Antibody Fv variants against the bacterial UPF0310 protein AMK43_10190

The target is the UPF0310 protein AMK43_10190: MKYWMGTVSKEHVMIGVEGNFCQLCHGKSTPLKRMKKGDILIYYSPKISLNSDVKFQEITAIGKIKDENVYQFQMTENFIPYRRDVDYLKLNGKCTINELRNHPEWIKYAKQLRYGHFEISEDFFRFIYDLMK

The starting Fv, numbered sequentially along its heavy (H:) and light (L:) chains, with target residues left unprefixed, is: VH: EVQLVQSGAEVKKPGESLKISCKGSGYIFKFFSTGWVRQMPGKGLEWMGIILVILDLARYSPSFQGQVTISADKSITTAYLQWSSLKASDTAMYYCARTNLYIGLDYWGQGTLVTVSS VL: DIVMTQTPLSSPVTLGQPASISCRSSQSVEDDDGLNFLSWLQQRPGQPPRLLIYDGSKRYSGVPDRFSGSGAGTDFTLKISRVEAEDVGVYYCMQSLKEPFTFGGGTKVEIK

The two are predicted to dock like this:
């Protein structure tokens, strides 16, 4: 079981939560294919939306990769992103950048946010989950 | 078939309120943002703002902040543009458009002509 | 705000001849992944705008191949290879990289 962080705006995270899917890195297949059924995906949202300068800087969702199926979905006539289905957890708490900065590993993960999808440790996942459960 | 159908033309007097509508169909409304664009008579296009439907969050161009209210009702797949007190300078054609982050304004409503005169 | 400047303001063109429209932005509209948040819209007389080109160069579904877009960063061009009567109207570039989204002033294409 691996633990992953995705960097996605709050707007797009919530669309995925509503539809029980994930899209990563502008709809690329590669980041979806490297995850396996049962892996954990955590979303960090730096902004409300991609086009906005309004910072959000919070963990916005946690989910488990439901199956091995990576599929294309036609969102519009000209945008057919790759998706993977996710069982999202019900969350009652909050984890903002203020809490994230309290974990010693945050320094290295903050540098990786620009890549959009990367592996994290179980300890870092547990820290976040304990705040959001 | 994707469609955006706007409410009909309006003739109003200064100081009156107005709420115009834009009903989307043929797509999952809450998975897209809906923007509003003004075109004054004989002039170009001006982006007024957007409703991020999934978040129920409106964002405005600085030129329109505080001048209008943008909203949506997901249950009837409809976006709204609203004035509390119209001015003669609000006379214009108003378009709604579906916004996709990667594509832009890909589908447009037919427009709502608003005429504000004494 | 990103200012979009179009030239020319008016482009009278003989039927069957090419037309070329320039759009320059005050800042790059290219993101860190190389995507250009630049689109071209057509507004025929009495009609709403219609999307022609997105990502600077990609034709939207149903747009004839006589329309082509090129450029990156701050300088973009829309070309119509052979102007037809139905191409009469006003053409706008638009950036959607950063709020507020902004349009060029428009270019009127006419048959002469």
């Amino acid at each position: 079981m691996k633990y992953w962080m995705g960097t996605v705006s709050k707007e797009h995270v919530m669309i995925g939560v509503e539809g029980n899917f994930c899209q990563l890195c502008h709809g690329k297949s590669t980041p979806l294919k490297r995850m396996k059924k049962g892996d954990i995906l955590i979303y960090y949202s730096p902004k409300i939306s991609l086009n906005s300068d309004v910072k959000f800087q919070e963990i916005t969702a946690i989910g488990k990769i439901k199956d091995e199926n990576v599929y294309q979905f036609q969102m519009t006539e000209n945008f057919i992103p790759y998706r993977r289905d996710v069982d999202y957890l019900k969350l009652n708490g909050k984890c903002t950048i203020n809490e994230l900065r309290n974990h010693p590993e945050w320094i290295k993960y903050a540098k990786q946010l620009r890549y959009g999808h990367f592996e994290i440790s179980e300890d870092f996942f547990r820290f976040i989950y304990d705040l959001m459960k | 078939e994707v469609q955006l159908v706007q409410s009909g033309a309006e003739v109003k007097k200064p100081g009156e309120s107005l709420k115009i509508s834009c009903k989307g169909s043929g797509y999952i409304f809450k998975f897209f943002s809906t923007g509003w664009v003004r075109q004054m008579p004989g002039k170009g296009l001006e982006w007024m703002g957007i409703i991020l439907v999934i978040l129920d969050l409106a964002r405005y161009s600085p030129s329109f902040q505080g001048q209008v209210t943008i909203s949506a009702d997901k249950s009837i797949t409809t976006a709204y543009l609203q004035w509390s007190s119209l001015k003669a300078s609000d006379t214009a054609m108003y378009y709604c458009a579906r916004t996709n982050l990667y594509i832009g304004l890909d589908y447009w409503g037919q427009g709502t002509l608003v005429t504000v005169s004494s | 705000d990103i200012v979009m400047t179009q030239t020319p303001l008016s482009s009278p063109v003989t039927l069957g001849q090419p037309a070329s429209i320039s759009c320059r932005s005050s800042q790059s509209v290219e993101d860190d992944d190389g995507l250009n948040f630049l689109s071209w819209l057509q507004q025929r007389p009495g009609q709403p705008p219609r999307l022609l080109i997105y990502d600077g160069s990609k034709r939207y579904s149903g747009v004839p191949d006589r329309f082509s877009g090129s450029g990156a960063g701050t300088d973009f061009t829309l070309k119509i290879s052979r102007v037809e009567a139905e191409d009469v109207g006003v053409y706008y570039c638009m950036q959607s990289l950063k709020e507020p989204f902004t349009f060029g002033g428009g270019t009127k294409v006419e048959i002469k």

All structures and effects here come from comparing computed models, and none is measured.

With H:Phe32Glu introduced in CDR-H1, the predicted affinity for the target falls. The phenylalanine ring rests against Met75 and Thr76, whereas glutamate hardly reaches either. A charged side chain is probably a poor substitute for a ring beside the nonpolar methionine. The starting Fv remains the working design.

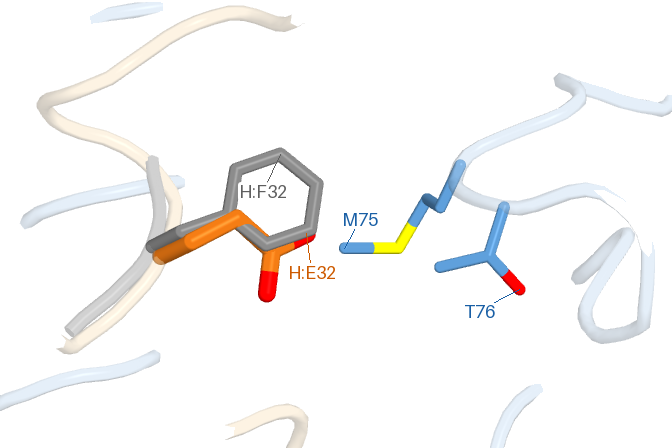
H:Phe32Glu is shown with the old side chain in gray, the new one in orange, and target Met75 and Thr76 in blue. Each close-up shows one of several predicted models, with close polar atoms joined by dashes; only those that persist from model to model count as bonds in the text.

Once L:Asp33Asn and L:Leu35Tyr are made in CDR-L1, the modelled interaction is about as strong as before. Asparagine keeps the aspartate's hydrogen bond to His26 but not its packing, and tyrosine gives up the leucine's contact with that histidine. Elsewhere, L:Tyr54 gains a hydrogen bond to Asn78 and H:Phe32 loses Met75. The bond to His26 apparently needs no negative charge. Neither mutation is kept.

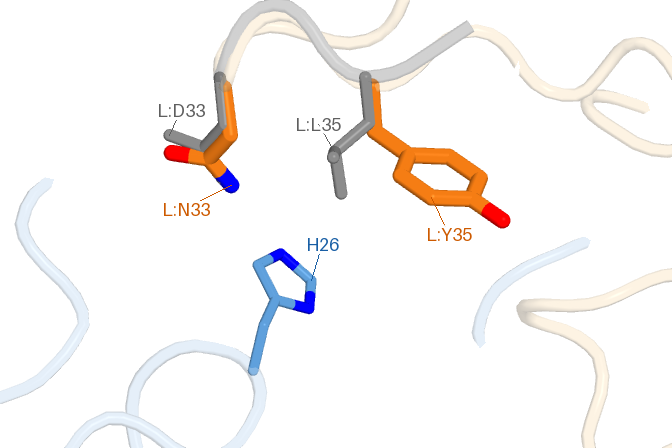
L:Asp33Asn and L:Leu35Tyr are shown beside target His26.

The predicted verdict on H:Tyr102Gly in CDR-H3 with L:Glu99Lys in CDR-L3 is greatly reduced binding. In the working design, the tyrosine lies against His26 and Phe79, while the glutamate touches Asn51 and Ser52 and forms a backbone-to-backbone hydrogen bond with Asn51. This candidate cannot be placed reliably on the target, so its contacts are unknown. Losing the ring, loosening the loop with glycine and reversing a charge could each contribute. The pair is dropped.

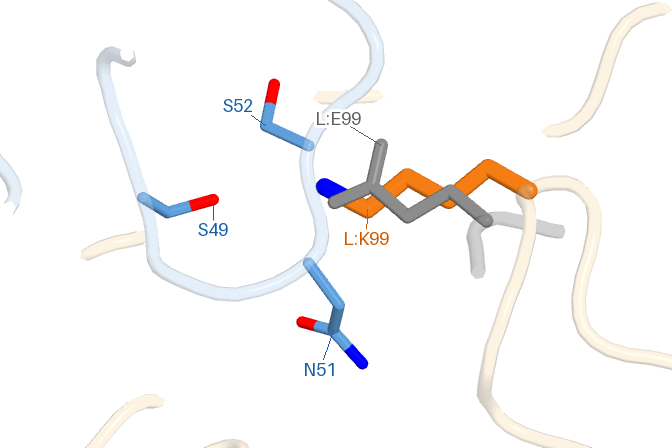
L:Glu99Lys is shown with target Ser49, Asn51 and Ser52.

For the H:Asn100Val variant in CDR-H3, the computed affinity improves. Asparagine only grazes Thr76, while valine settles against it, plausibly because a small nonpolar branch suits the threonine's methyl group. The neighboring contacts shift too: H:Leu101 gains Phe79 and a backbone hydrogen bond to Asn51, while H:Tyr102 leaves His26 and Phe79. The benefit may therefore involve the wider loop. H:Val100 joins the working design.

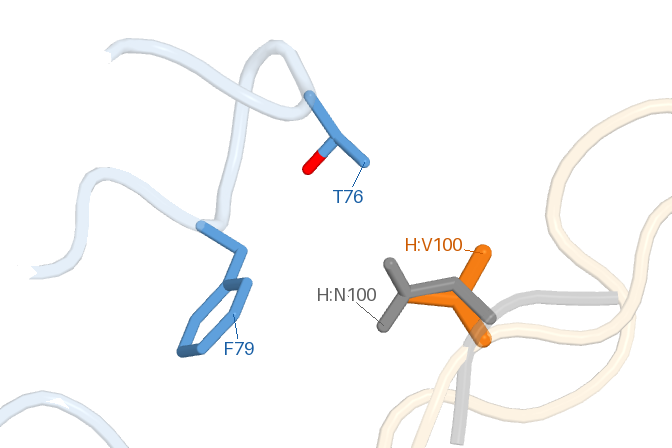
H:Asn100Val is shown with target Thr76 and Phe79.

With L:Glu99His introduced, the predicted affinity drops. In the current working design this glutamate leans on Ser52. Histidine instead lies against Asn51 and bonds to it backbone to backbone, while H:Leu101 loses its own hydrogen bond to Asn51. The new contacts seem not to repay those lost, and glutamate stays.

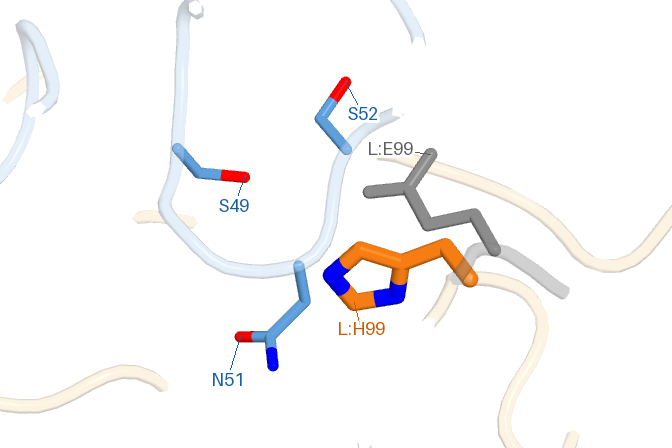
L:Glu99His is shown near target Ser49, Asn51 and Ser52.

Once H:Leu52Arg in CDR-H2 and L:Ser61Arg in CDR-L2 are made, the modelled interaction is weakened. H:Arg52 keeps the leucine's contact with Glu11, adding a salt bridge to it and hydrogen bonds to Ser49 and Asn51. L:Arg61 forms a salt bridge with Glu77 but gives up the serine's hydrogen bonds to Glu77 and Asn78. H:Leu101 also loses its bond to Asn51. Those losses, and the cost of stripping water from two large charged groups, may outweigh the new pairings. Both mutations are set aside.

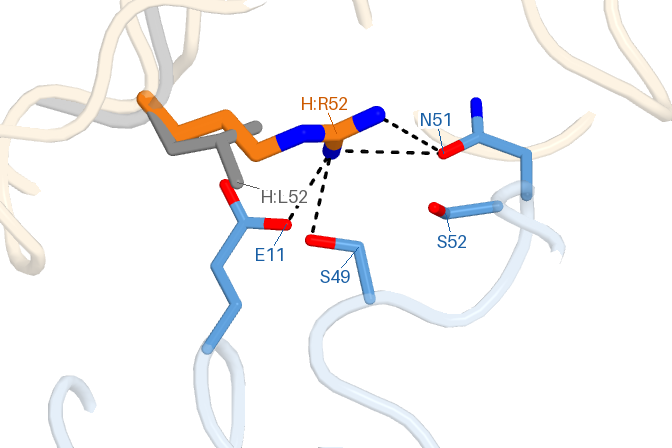
H:Leu52Arg is shown among target Glu11, Ser49, Asn51 and Ser52.

The verdict on H:Leu101Pro in CDR-H3 with L:Leu97Tyr in CDR-L3 is improved predicted binding. Proline retains the leucine's contact with His12 but loses Leu50, Phe79 and the backbone bond to Asn51. L:Tyr97, like the leucine before it, only skims the target. Meanwhile H:Tyr102 returns to His26, now with a hydrogen bond, H:Arg59 reaches Val54, and H:Ser33 loses its bond to Glu11. Proline may hold the loop in a shape that presents H:Tyr102 well, though the two mutations' effects are not separated. Both are carried forward.

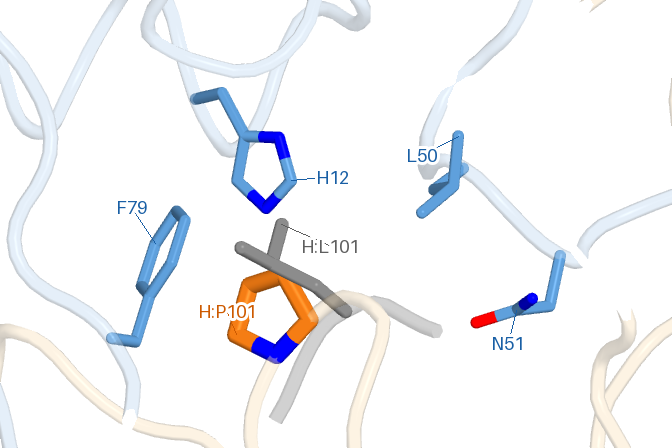
H:Leu101Pro is shown with target His12, Leu50, Asn51 and Phe79.

For the H:Arg59Lys variant in CDR-H2, the expected affinity holds steady. Lysine preserves the hydrogen bond to Ser52 and trades the contact with Val54 for a bond to Ser49. Nearby, L:Lys98 picks up Asp53 and L:Glu99 loses Ser52. These exchanges along one target loop appear to cancel, and the working design keeps arginine.

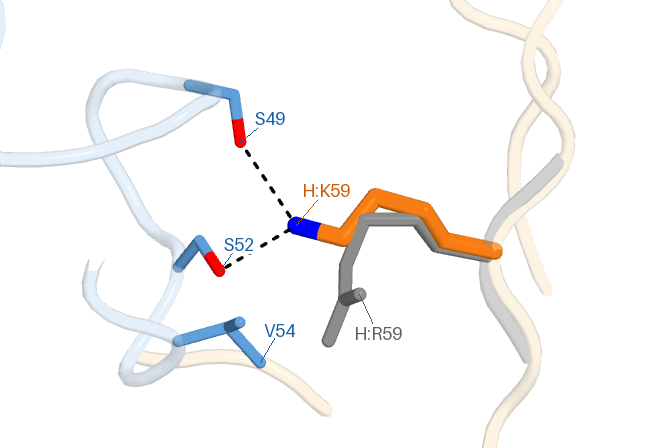
H:Arg59Lys is shown beside target Ser49, Ser52 and Val54.

With L:Asp31Phe introduced in CDR-L1, the computed affinity is essentially unchanged. The ring lies against His26, which aspartate only brushes, and H:Ser33 regains its hydrogen bond to Glu11. The contacts do not explain why these additions bring no benefit. The mutation is not adopted.

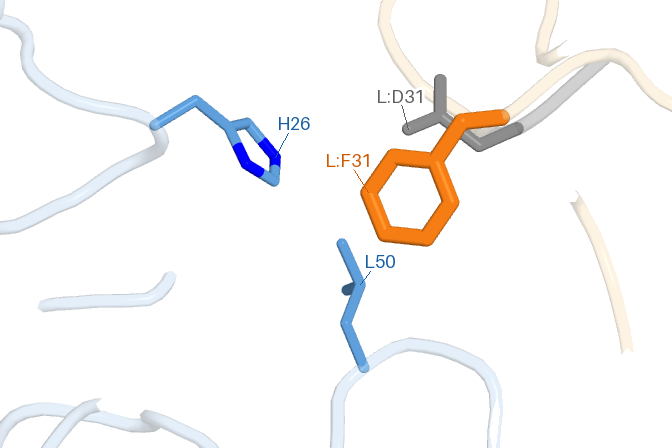
L:Asp31Phe is shown with target His26 and Leu50.

Once L:Tyr97Ser and L:Glu99His are made in CDR-L3, the predicted interaction is undermined. Serine, like tyrosine, makes only glancing contact with Asn51. Histidine keeps the glutamate's backbone bond and packing with Asn51 but loses Ser52, while H:Ser33 recovers its bond to Glu11. Both candidates carrying L:His99 lose the Ser52 contact and fare worse, which casts suspicion on the histidine, although L:Ser97 may share the cost. Neither is retained.

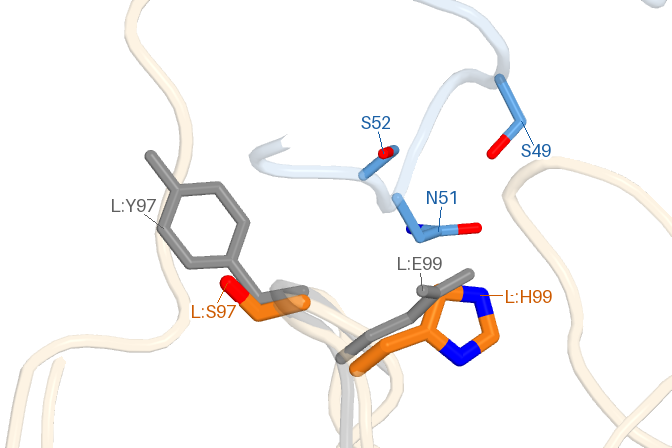
L:Glu99His and L:Tyr97Ser are shown with target Ser49, Asn51 and Ser52.

The modelled verdict on H:Ile54Leu in CDR-H2 is reduced binding. Isoleucine spans Glu11, Met14, Ile15 and Glu18 along one face of a target helix. Leucine holds Met14 and Ile15 but misses the glutamates, and a restored bond from H:Ser33 to Glu11 does not compensate. Since the two side chains are alike in size and hydrophobicity, shape is the likely difference. Isoleucine stays.

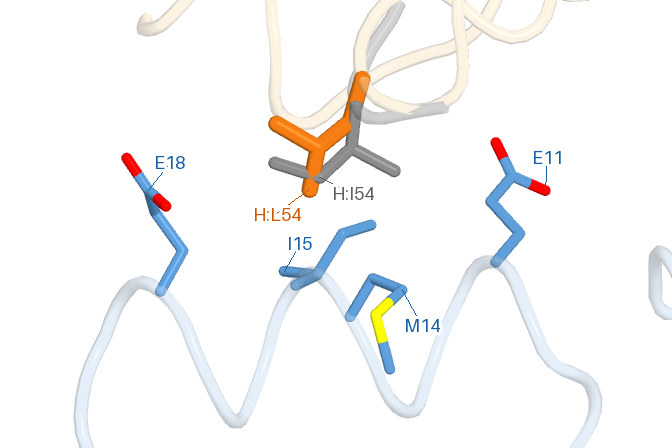
H:Ile54Leu is shown against target Glu11, Met14, Ile15 and Glu18.

For the variant combining H:Phe31Trp in CDR-H1 with H:Ile54Tyr and H:Arg59Glu in CDR-H2, the predicted affinity stays about level. Tryptophan leaves the phenylalanine's place on Ile15 and Glu18 for Phe73 and Met75. Tyrosine loses Glu11 but still covers Met14, Ile15 and Glu18, with a hydrogen bond to the last. Glutamate loses Val54 yet keeps the bond to Ser52 despite the reversed charge. Elsewhere, H:Pro101 gains Phe79, while packing is lost from H:Lys30 to Glu18 and from H:Leu55 to Lys10 and Met14. Gains may mask losses, so no single mutation can be called neutral. The working design is unchanged.

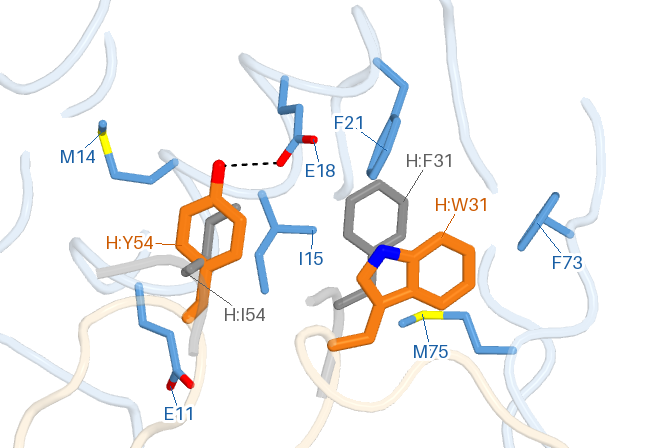
H:Ile54Tyr and H:Phe31Trp are shown with target residues including Met14, Ile15, Glu18, Phe73 and Met75.

With H:Tyr107Leu in CDR-H3 and L:Ser96Arg in CDR-L3 introduced, the expected affinity holds steady. Leucine loses the tyrosine's faint contact with Glu77. Arginine keeps the serine's backbone bond to Asn51 and adds further hydrogen bonding there. H:Pro101 gains Phe79 and L:Phe37 gains Asn51, but the framework residue L:Tyr54 parts from Asn78 and L:Glu99 no longer packs against Asn51. Contacts seem redistributed with no net benefit, and the pair is left out.

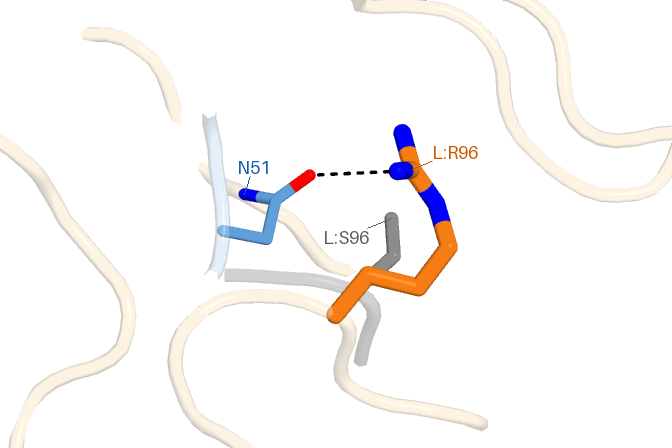
L:Ser96Arg is shown beside target Asn51.

Once L:Tyr60Leu is made in CDR-L2, the computed interaction is strengthened. Both side chains rest on Asn78. With leucine, H:Pro101 gains Phe79 and L:Tyr54 loses its hydrogen bond to Asn78. The smaller residue may let this target loop seat better, but the same Phe79 contact appears in candidates that bring no gain, so the contacts alone do not explain the result. L:Leu60 enters the working design.

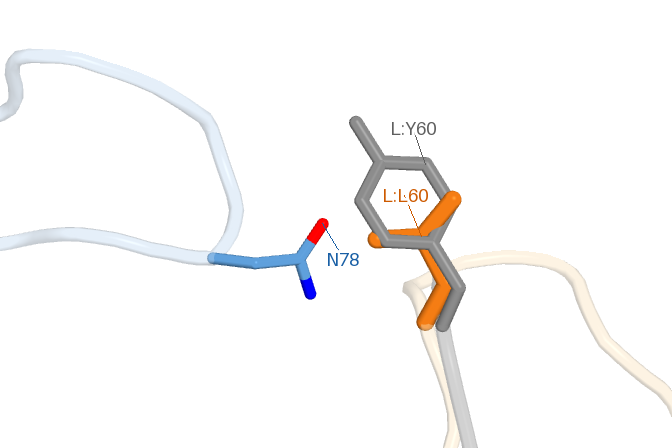
L:Tyr60Leu is shown beside target Asn78.

The predicted verdict on H:Ser33His in CDR-H1 with H:Ile103Ser and H:Asp106Gln in CDR-H3 is much weaker binding. Histidine packs against Glu11 and hydrogen-bonds to it, where serine hardly reaches. Glutamine, like the aspartate, stays on the fringe near Thr76. H:Ser103 loses the isoleucine's hold on Asn78 and Phe79, and the losses spread: H:Val100 leaves Phe79, H:Pro101 leaves His12 and H:Leu57 leaves Ile48. Disrupted nonpolar packing around CDR-H3 is a plausible cause, though no mutation is tested alone. All three are discarded.

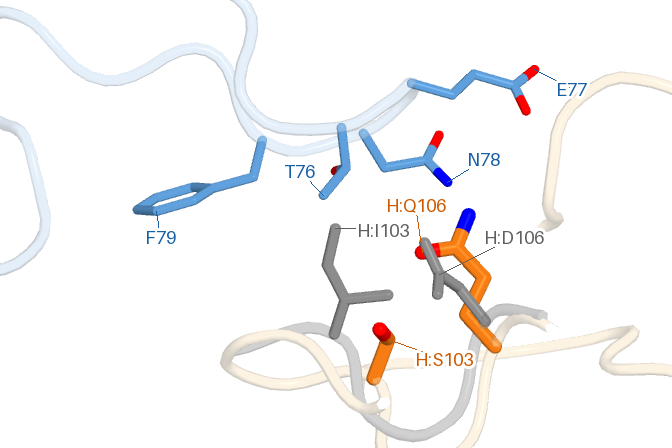
H:Ile103Ser and H:Asp106Gln are shown with target Thr76, Glu77, Asn78 and Phe79.

For the variant with H:Ile28Asn in CDR-H1, H:Leu57Val in CDR-H2 and H:Thr99Asn in CDR-H3, the modelled affinity improves. Neither H:Ile28 nor H:Asn28 makes lasting contact with the target. Valine rests on Ile48 as leucine does, and H:Asn99 just brushes Asn51, where threonine has no stable contact. These small differences neither explain the gain nor single out a mutation. All three are kept.

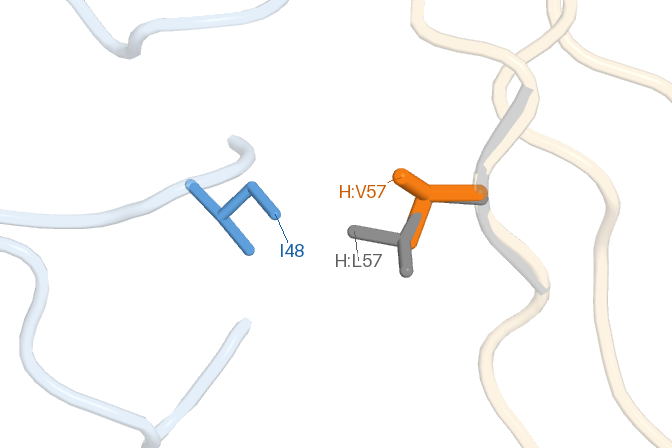
H:Leu57Val is shown beside target Ile48.

The best design overall carries H:Ile28Asn, H:Leu57Val, H:Thr99Asn, H:Asn100Val, H:Leu101Pro, L:Tyr60Leu and L:Leu97Tyr. It is predicted to bind far better than the starting Fv, with a confidently modelled interface. Its sequence is: VH: EVQLVQSGAEVKKPGESLKISCKGSGYNFKFFSTGWVRQMPGKGLEWMGIILVILDVARYSPSFQGQVTISADKSITTAYLQWSSLKASDTAMYYCARNVPYIGLDYWGQGTLVTVSS VL: DIVMTQTPLSSPVTLGQPASISCRSSQSVEDDDGLNFLSWLQQRPGQPPRLLIYDGSKRLSGVPDRFSGSGAGTDFTLKISRVEAEDVGVYYCMQSYKEPFTFGGGTKVEIK

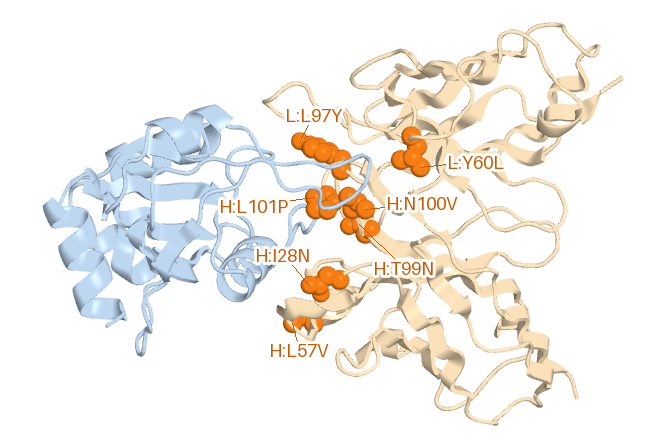
The whole complex is shown with the target in pale blue, the binder in pale orange, and side chains that differ from the start as orange spheres.

On the target helix from Lys10 to Glu18, the predictions favor close-fitting nonpolar side chains at H:Phe31, H:Leu52, H:Ile54 and H:Leu55, with a salt bridge from H:Lys30 to Glu18. On the loop from Met75 to Phe79, they favor hydrophobic cover from H:Phe32, H:Val100, H:Pro101, H:Ile103 and L:Leu60, with the small L:Ser61 bonding to Asn78. His26 takes hydrogen bonds from H:Tyr102, L:Asp31 and L:Asp33. Asn51 takes backbone bonds from L:Ser96 and L:Glu99, and that glutamate also reaches Ser52. CDR-L1 and the H:Arg59 position appear relatively tolerant.

The predictions argue against glutamate in place of H:Phe32, leucine in place of H:Ile54 and histidine in place of L:Glu99. They also disfavor the paired arginines replacing H:Leu52 and L:Ser61, despite the added salt bridges. The largest predicted losses come in combinations that shrink H:Tyr102 or H:Ile103, so keeping an aromatic ring at the first and a bulky nonpolar side chain at the second is the safer choice.